# A helical minibinder against a Roadblock/LAMTOR2 domain protein

A loop tyrosine, preceded by two glutamates, marks this site on a Roadblock/LAMTOR2 domain-containing protein from a Planctomycetota bacterium. Nearby strands add hydrophobic side chains and backbone groups available for hydrogen bonding. Nothing here was measured: every structure and outcome is a prediction.

Target sequence, possibly one domain of the protein: MPAKSPEDIIQALYDAAQNGLRVSVVSGGGGGDASEATLLALLALMMPGVPEHRVGTVGTTPQQITFSGPTKFIIVQNIAKEEYLEVSFDGGSTYMVVISGGQIALPCRITGLYVRSSVGSSGYEILATV

Starting binder: SYYLAKARFLRAIADPSVPESEVYRIHKEHRRAIERRFPNPVSVEAQQALRESIGQFKAYLAARQ

Here is the predicted structure of the unmutated complex.
Amino acid sequence: MPAKSPEDIIQALYDAAQNGLRVSVVSGGGGGDASEATLLALLALMMPGVPEHRVGTVGTTPQQITFSGPTKFIIVQNIAKEEYLEVSFDGGSTYMVVISGGQIALPCRITGLYVRSSVGSSGYEILATV
Amino acid sequence: SYYLAKARFLRAIADPSVPESEVYRIHKEHRRAIERRFPNPVSVEAQQALRESIGQFKAYLAARQ
Repeated sequence: MPAKSPEDIIQALYDAAQNGLRVSVVSGGGGGDASEATLLALLALMMPGVPEHRVGTVGTTPQQITFSGPTKFIIVQNIAKEEYLEVSFDGGSTYMVVISGGQIALPCRITGLYVRSSVGSSGYEILATV
Repeated sequence: SYYLAKARFLRAIADPSVPESEVYRIHKEHRRAIERRFPNPVSVEAQQALRESIGQFKAYLAARQ
């Protein structure tokens, strides 16, 4: 093969660098909207959540408490002096007991939960990060 | 003691001569005894004991309606 001029060699290296960069951006960028969306979703999950606060009372009939989107972390506090609170994180199927003045805190991804008093009326205070 | 509080509660729900307000007071004493016996309230043991006590009291209330 004939020898290339220095200028041809420099241009070929520049074109290879630009082609590699363009291919990486196109493969990861515009045609890969799913890969950018995946990276943005991962970053959103890693960011601290925005707090949402709910306070109220509830009888033995379950009440749904909702948040603006899937949570990252939840604190549910029973603010009643004597009555127990029950909390469902699975759409009202199973309930955990929160003793008077107690709390449950956990990382979980839910858009809502159910609360009810075990008997009588209880109070709740919920802090969620979304 | 935890055992005595449980026995008092079970007798109270079985005895129709005991007024509901007194059964409720004894139920609350049983719940407090569970809290002392199982100081971690989210443990499996605490949750099982609490659900059992609450379930028994709810059944007692339903039977009186």

The binder met the site with helix 2, helix 3 and the loop between them. It had 65 residues, so higher numbers, such as that of the tyrosine Y84, always belong to the target. All swaps were in the binder, and each variant was compared with the parent sequence, the best design up to that point.

## 1. H27Y/K58R

H27 in helix 2 had no lasting contact with the target. K58 in helix 3 formed a salt bridge with E86 and hydrogen-bonded to the S118 backbone, close to the like-charged R116. The variant came out ahead in the prediction and became the parent sequence. Y27 reached V119, while R58 preserved the lysine's polar contacts. The larger ring may have helped by covering the valine, though neither swap was tested alone.

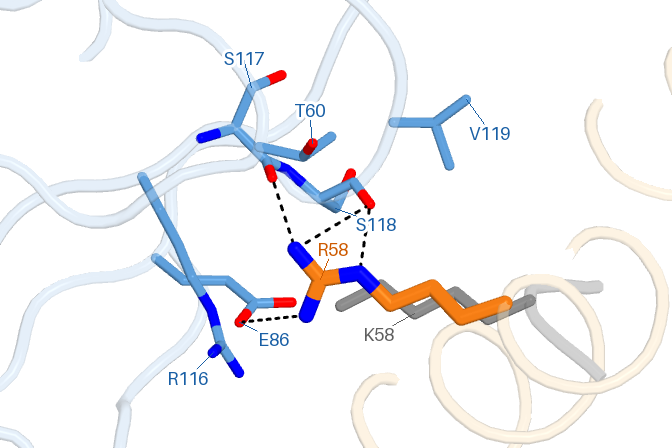
K58R near target E86, R116 and S118, with the old side chain gray, the new one orange and target residues blue. These views use one predicted model apiece and draw its polar contacts as dashes; the text counts only contacts that most of the models share.

## 2. P41K/L50Q

P41 in the loop rested against I99, and L50 in helix 3 lay on Y84 and V97. The pair was computed to be unfavorable. Both replacements kept those partners, and binder E35 settled against Y84. A polar amide probably suited this hydrophobic patch less well than leucine, and losing proline may have loosened the loop.

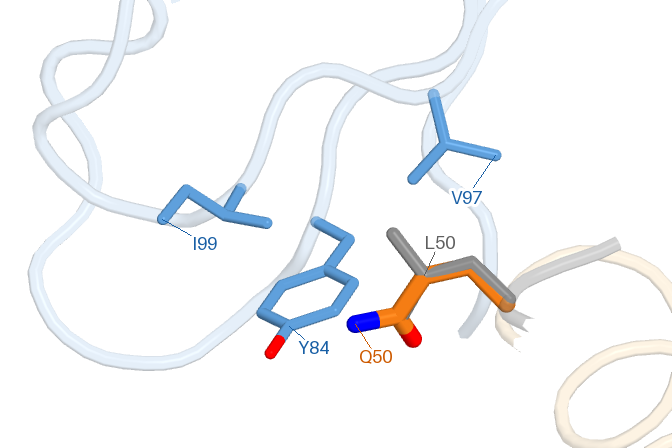
L50Q beside target Y84, V97 and I99.

## 3. P41F/R51Y/I54M

P41 touched I99. In helix 3, R51 hydrogen-bonded to the Y95 backbone and I54 sat against V97 and S118. This variant underperformed in silico. Yet F41 spread across V97, V98, I99, G102 and I104, Y51 added a hydrogen bond to E86 and contact with Y95 and V97, and M54 reached E86. The broader contacts did not explain the loss.

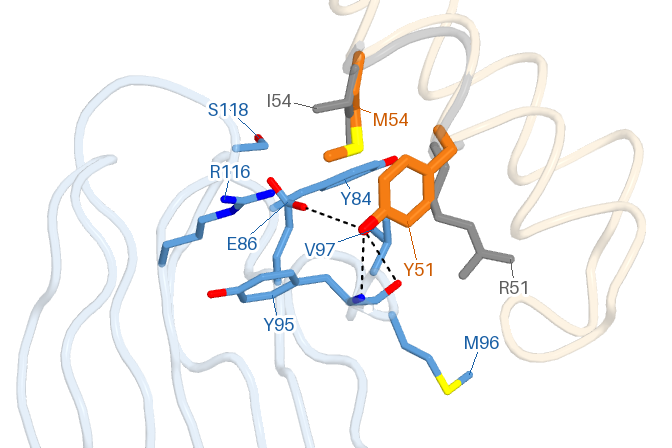
R51Y and I54M among target E86, Y95, V97 and S118.

## 4. K28L/E35D/V42Y

In helix 2, K28 grazed E82, while E35 hydrogen-bonded to Y84 and leaned on I99. Loop residue V42 only brushed M96. The prediction put the variant behind. L28 stayed marginal, Y42 found I104, and the shorter D35 held Y84 but lost I99. Reduced reach at 35, or removal of a positive charge near the glutamates, may have contributed.

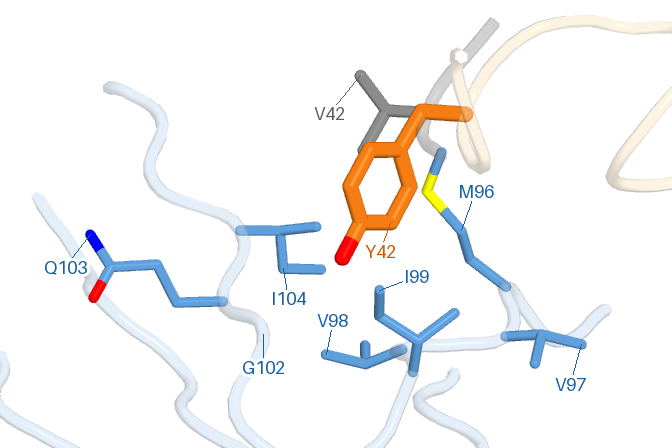
V42Y near target M96, Q103 and I104.

## 5. E35I/P41Q

Both original residues contacted I99, and E35 also hydrogen-bonded to Y84. The computed result was essentially unchanged, so the parent sequence stayed. I35 retained only the I99 contact, whereas Q41 added hydrogen bonds to the backbone of I99 and Q103. Either the new bonds offset the lost one, or neither change mattered much.

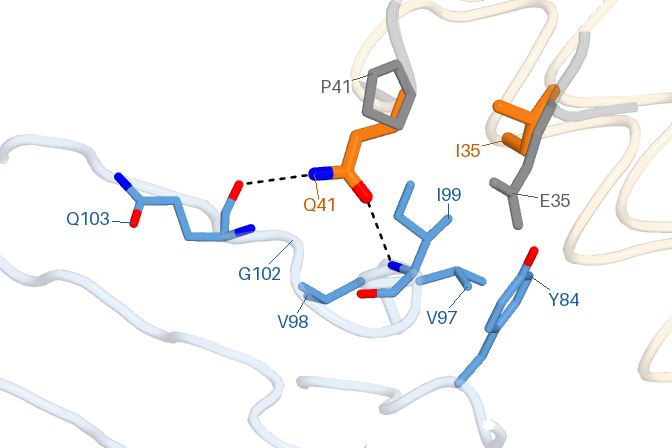
P41Q and E35I around target Y84, I99 and Q103.

## 6. Y27H/K28R/R31F

Along helix 2, Y27 covered V119 and K28 skimmed E82. R31 paired with E83, hydrogen-bonded to the E82 backbone and lay against Y84. The variant fell far behind in the prediction, and no reliable complex could be modelled. The starting binder had accommodated H27, so that reversal alone seemed an unlikely cause. A rigid, nonpolar ring at 31 may have fitted poorly beside the acidic loop.

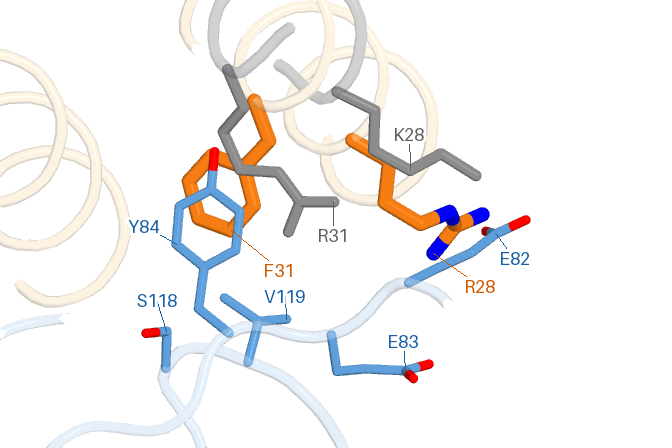
R31F and K28R with target E82, E83 and Y84.

## 7. R51D/R58F

R51 bonded to the Y95 backbone, while R58 engaged E86 and the S118 backbone. Replacing both was computed to be strongly unfavorable, leaving the binder's placement uncertain. Phenylalanine cannot form the arginine's salt bridge or side-chain hydrogen bonds, and aspartate cannot donate to a backbone carbonyl. Helix 3 plausibly lost its polar anchoring at both positions.

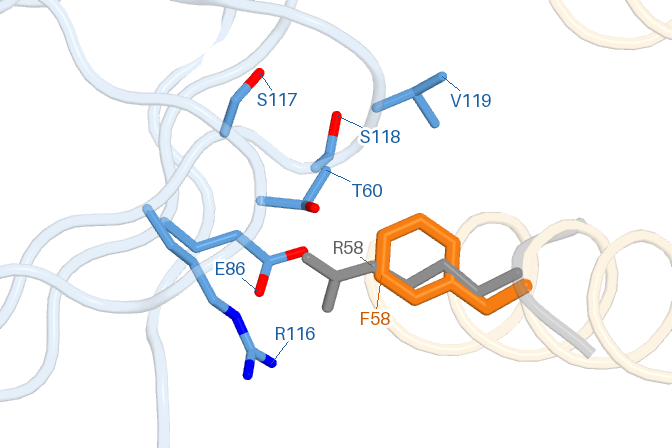
R58F near target E86, R116 and S118, with the variant laid onto the earlier design's pose.

## 8. Y24K/R51W

Y24 in helix 2 hydrogen-bonded to E83, and R51 to the Y95 backbone. In silico, the variant underperformed by a wide margin. K24 formed a salt bridge with E83, and W51 kept the backbone bond while lying across E86, Y95, M96 and V97. These contacts offered no clear explanation, although a flexible lysine may have replaced the tyrosine ring poorly.

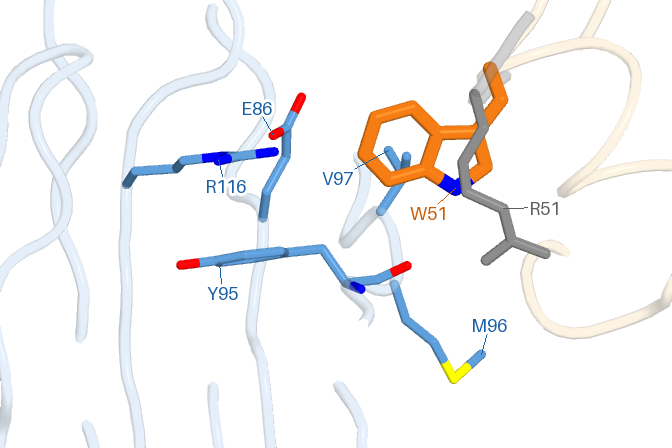
R51W against target E86, Y95, M96 and V97.

## 9. E35I/F57I

E35 contacted Y84 and I99, and F57 in helix 3 rested on V119. The variant came out about level in the prediction and was not kept. Both isoleucines only grazed those partners, while binder Y24 gained contact with V119, possibly compensating. As in variant 5, the hydrogen bond from position 35 appeared dispensable.

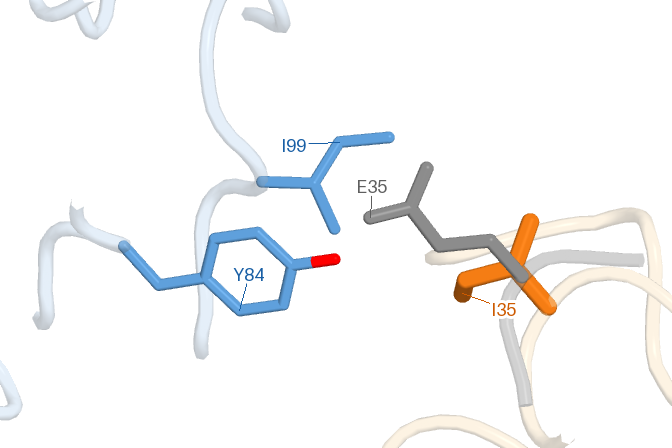
E35I beside target Y84 and I99.

## 10. Q47A/R51Y

Q47 in helix 3 lay along M96 and V97 and hydrogen-bonded to the V97 backbone, while R51 bonded to that of Y95. The swaps were computed to be highly unfavorable, with no trustworthy binding arrangement. Y51 had still allowed a modelled complex in variant 3, which cast suspicion on A47. A methyl group could supply neither glutamine's reach nor its hydrogen bond to the strand.

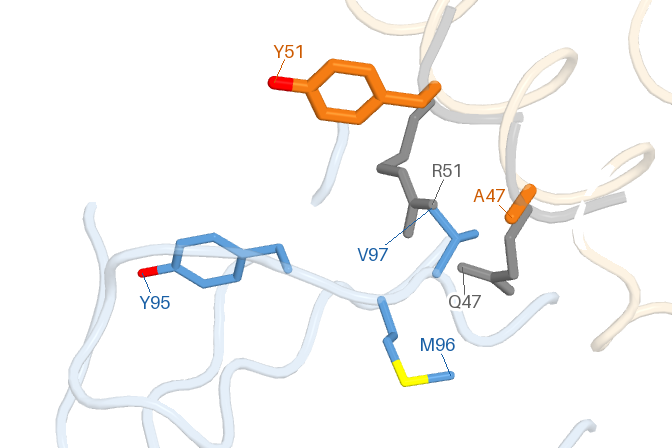
R51Y and Q47A along target Y95, M96 and V97.

## 11. Y3N/V23A/V42N

Neither Y3 in helix 1 nor V23 in helix 2 held a persistent target contact, and V42 just brushed M96. The variant outperformed the parent sequence in silico and replaced it. N3 and A23 still made no steady contact, while N42 lightly touched M96, V97, Q103 and I104. So small an interface change left the gain unexplained, and effects within the binder may have contributed.

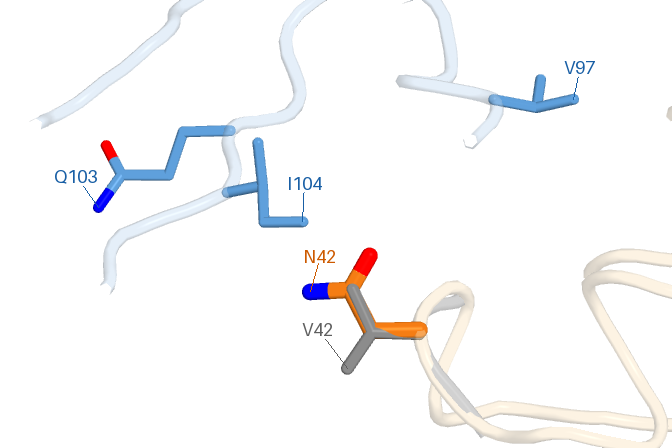
V42N near target V97, Q103 and I104.

## 12. R31N/R51H

R31 engaged E83, the E82 backbone and Y84, while R51 bonded to the Y95 backbone. This pair was computed to be favorable and was carried forward. N31 kept only the contact with Y84, and binder K28 settled against E82. H51 preserved the backbone bond and added contact with Y95 and V97. Its compact ring may have fitted the strand well, though the credit could not be divided. The salt bridge from position 31 was evidently not essential.

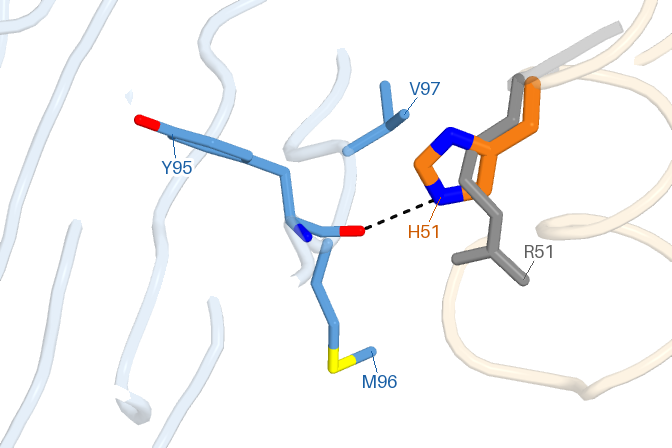
R51H beside target Y95, M96 and V97.

## 13. E35D/N42T/R58K

E35 contacted Y84 and I99. In the updated parent sequence, N42 hydrogen-bonded to the Q103 backbone, and R58 bonded to the backbone of S117 and S118 as well as pairing with E86. The variant came out behind in the prediction. D35 kept its hydrogen bond to Y84, but T42 traded Q103 for contact with M96. K58 lost E86 and S117 while remaining near R116. Arginine's broad guanidinium group probably bridged these partners better than lysine could.

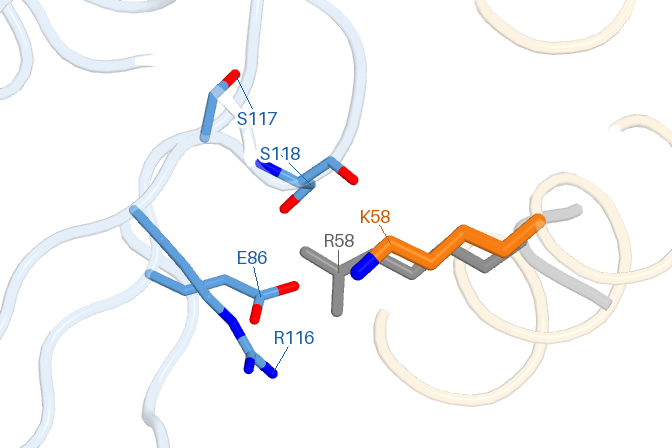
R58K among target E86, R116, S117 and S118.

## 14. Y24A/P41L

Y24 hydrogen-bonded to E83, and P41 touched I99. The computation found these swaps unfavorable. L41 maintained the I99 contact, but A24 left the interface, and binder K28 lost its close fit against E82 while gaining a salt bridge to E83. Removing the tyrosine's bond was a likely cost, with loop flexibility another possibility.

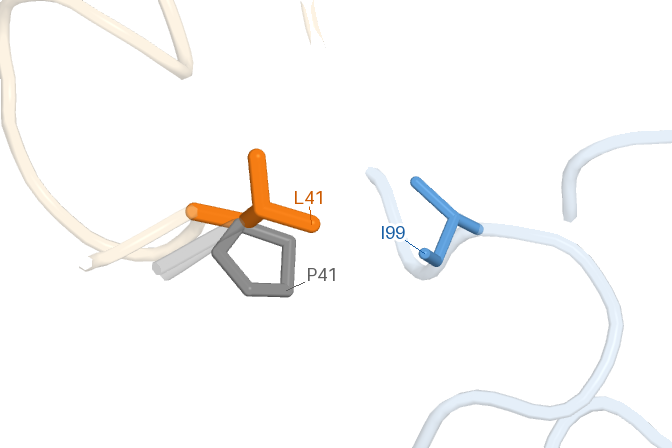
P41L next to target I99.

## 15. K28R/L50V/F57L

K28 engaged both the side chain and backbone of E82. L50 spanned Y84, V97 and I99, and F57 covered V119. The variant underperformed in silico. R28 paired with both E82 and E83 but lost the backbone bond, and binder Y24 let go of E83. L57 still touched V119, whereas V50 no longer reached I99. Valine was probably too short for that patch, and arginine may have competed with Y24.

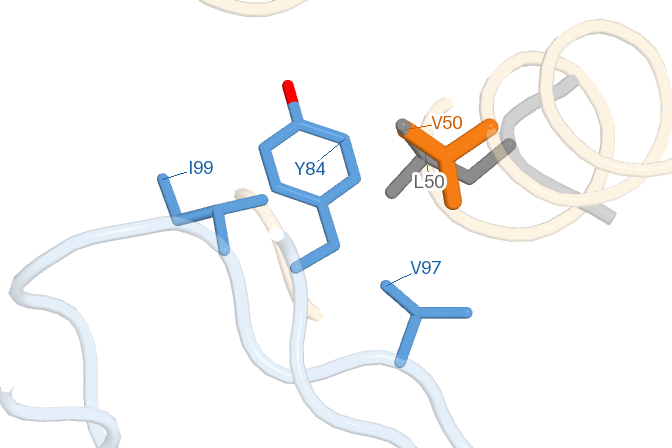
L50V facing target Y84, V97 and I99.

## 16. Y24K/I54K

Y24 bonded to E83, and I54 nestled against Y84, V97 and S118. In the prediction, the variant trailed the parent sequence. K24 paired with E83 and K54 with E86, but K54 abandoned Y84 and V97 and approached the positive R116. The new salt bridges apparently did not repay the lost hydrophobic contact.

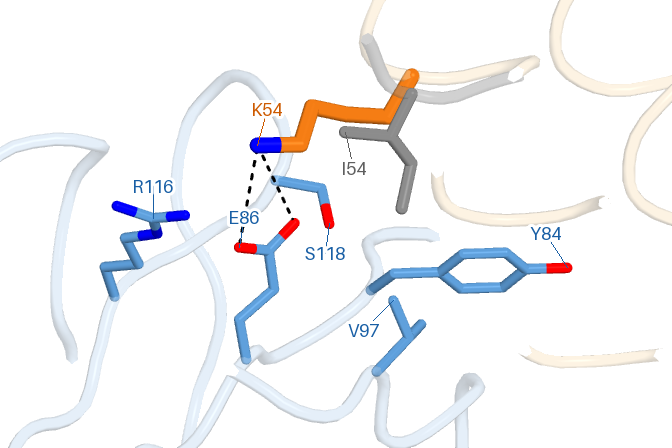
I54K among target Y84, E86, V97 and R116.

## 17. K28L/N42E/L61F

K28 formed a salt bridge and a backbone hydrogen bond with E82, N42 bonded to the Q103 backbone, and L61 in helix 3 grazed V119. The combination was computed to be unfavorable. L28 kept only nonpolar contact, E42 merely skimmed M96, Q103 and I104, and F61 made no lasting contact. Binder N31 and R32 gained hydrogen bonds to Y84, but these seemingly did not offset the polar losses.

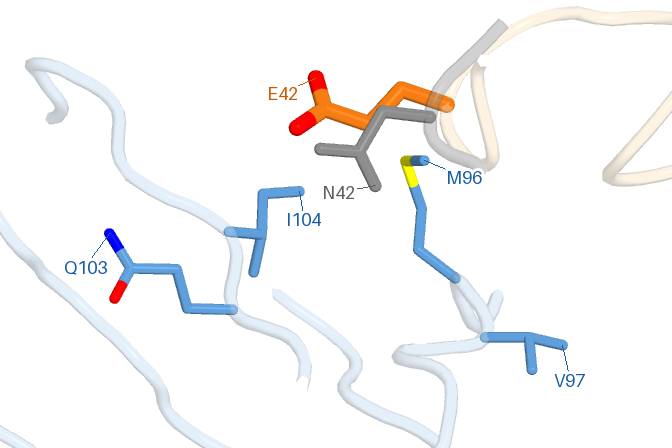
N42E near target M96, Q103 and I104.

## 18. Y24K/P41E/L50I

Y24 bonded to E83, P41 touched I99, and L50 lay across Y84, V97 and I99. This variant came out far behind in the prediction. K24 and binder K28 both paired with E83, E41 stayed on I99, and I50 lost I99. Like valine, the β-branched isoleucine may have lacked leucine's fit, though these modest changes did not explain the size of the drop.

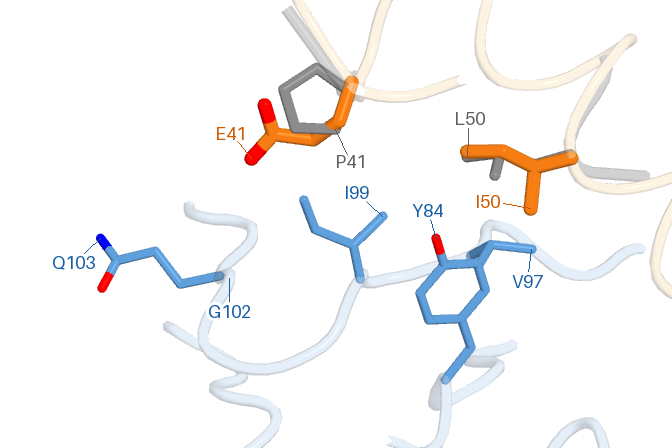
L50I and P41E around target Y84, V97 and I99.

## The resulting design

Variant 12 was the best overall, carrying Y3N/V23A/H27Y/R31N/V42N/R51H/K58R. It far outperformed the starting binder in silico, and its interface was modelled with confidence.

Final binder: SYNLAKARFLRAIADPSVPESEAYRIYKEHNRAIERRFPNPNSVEAQQALHESIGQFRAYLAARQ

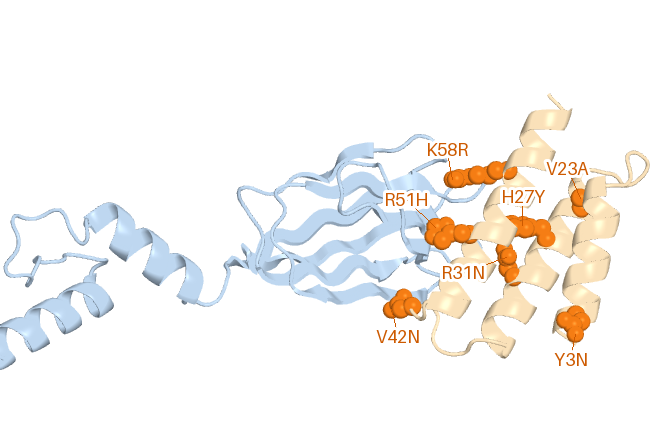
The whole final complex, with the target pale blue, the binder pale orange and side chains that differ from the start as orange spheres.

## What this target wants from a binder

Because swaps always came in groups, preferences at single positions remain inferences. At the center, the predictions favored hydrophobic cover for the target's Y84, V97 and I99, supplied by binder L50 and I54. Variants with polar or β-branched residues at 50, or methionine or lysine at 54, all fell behind.

Around that center, they favored side chains able to hydrogen-bond to the target's backbone: Q47 to V97, H51 to Y95, N42 to Q103, and R58 to S117 and S118, with R58 also pairing with E86. Histidine was the only replacement at 51 to appear in an improved variant. Aspartate, tyrosine and tryptophan there accompanied losses.

At the acidic loop, the preferred arrangement had Y24 on E83, K28 on E82 and a small polar N31 against Y84, while Y27 and F57 covered V119. Position 35 tolerated isoleucine but appeared with aspartate only in losing variants. Position 57 also tolerated isoleucine, and at 41 only glutamine appeared in a variant that matched proline.

The predictions argued against replacing Y24, trimming Q47 or removing the charge at 58. Added bulk and extra salt bridges repeatedly failed to improve the computed outcome, so neither should be sought at the expense of the hydrophobic center or the backbone hydrogen bonds.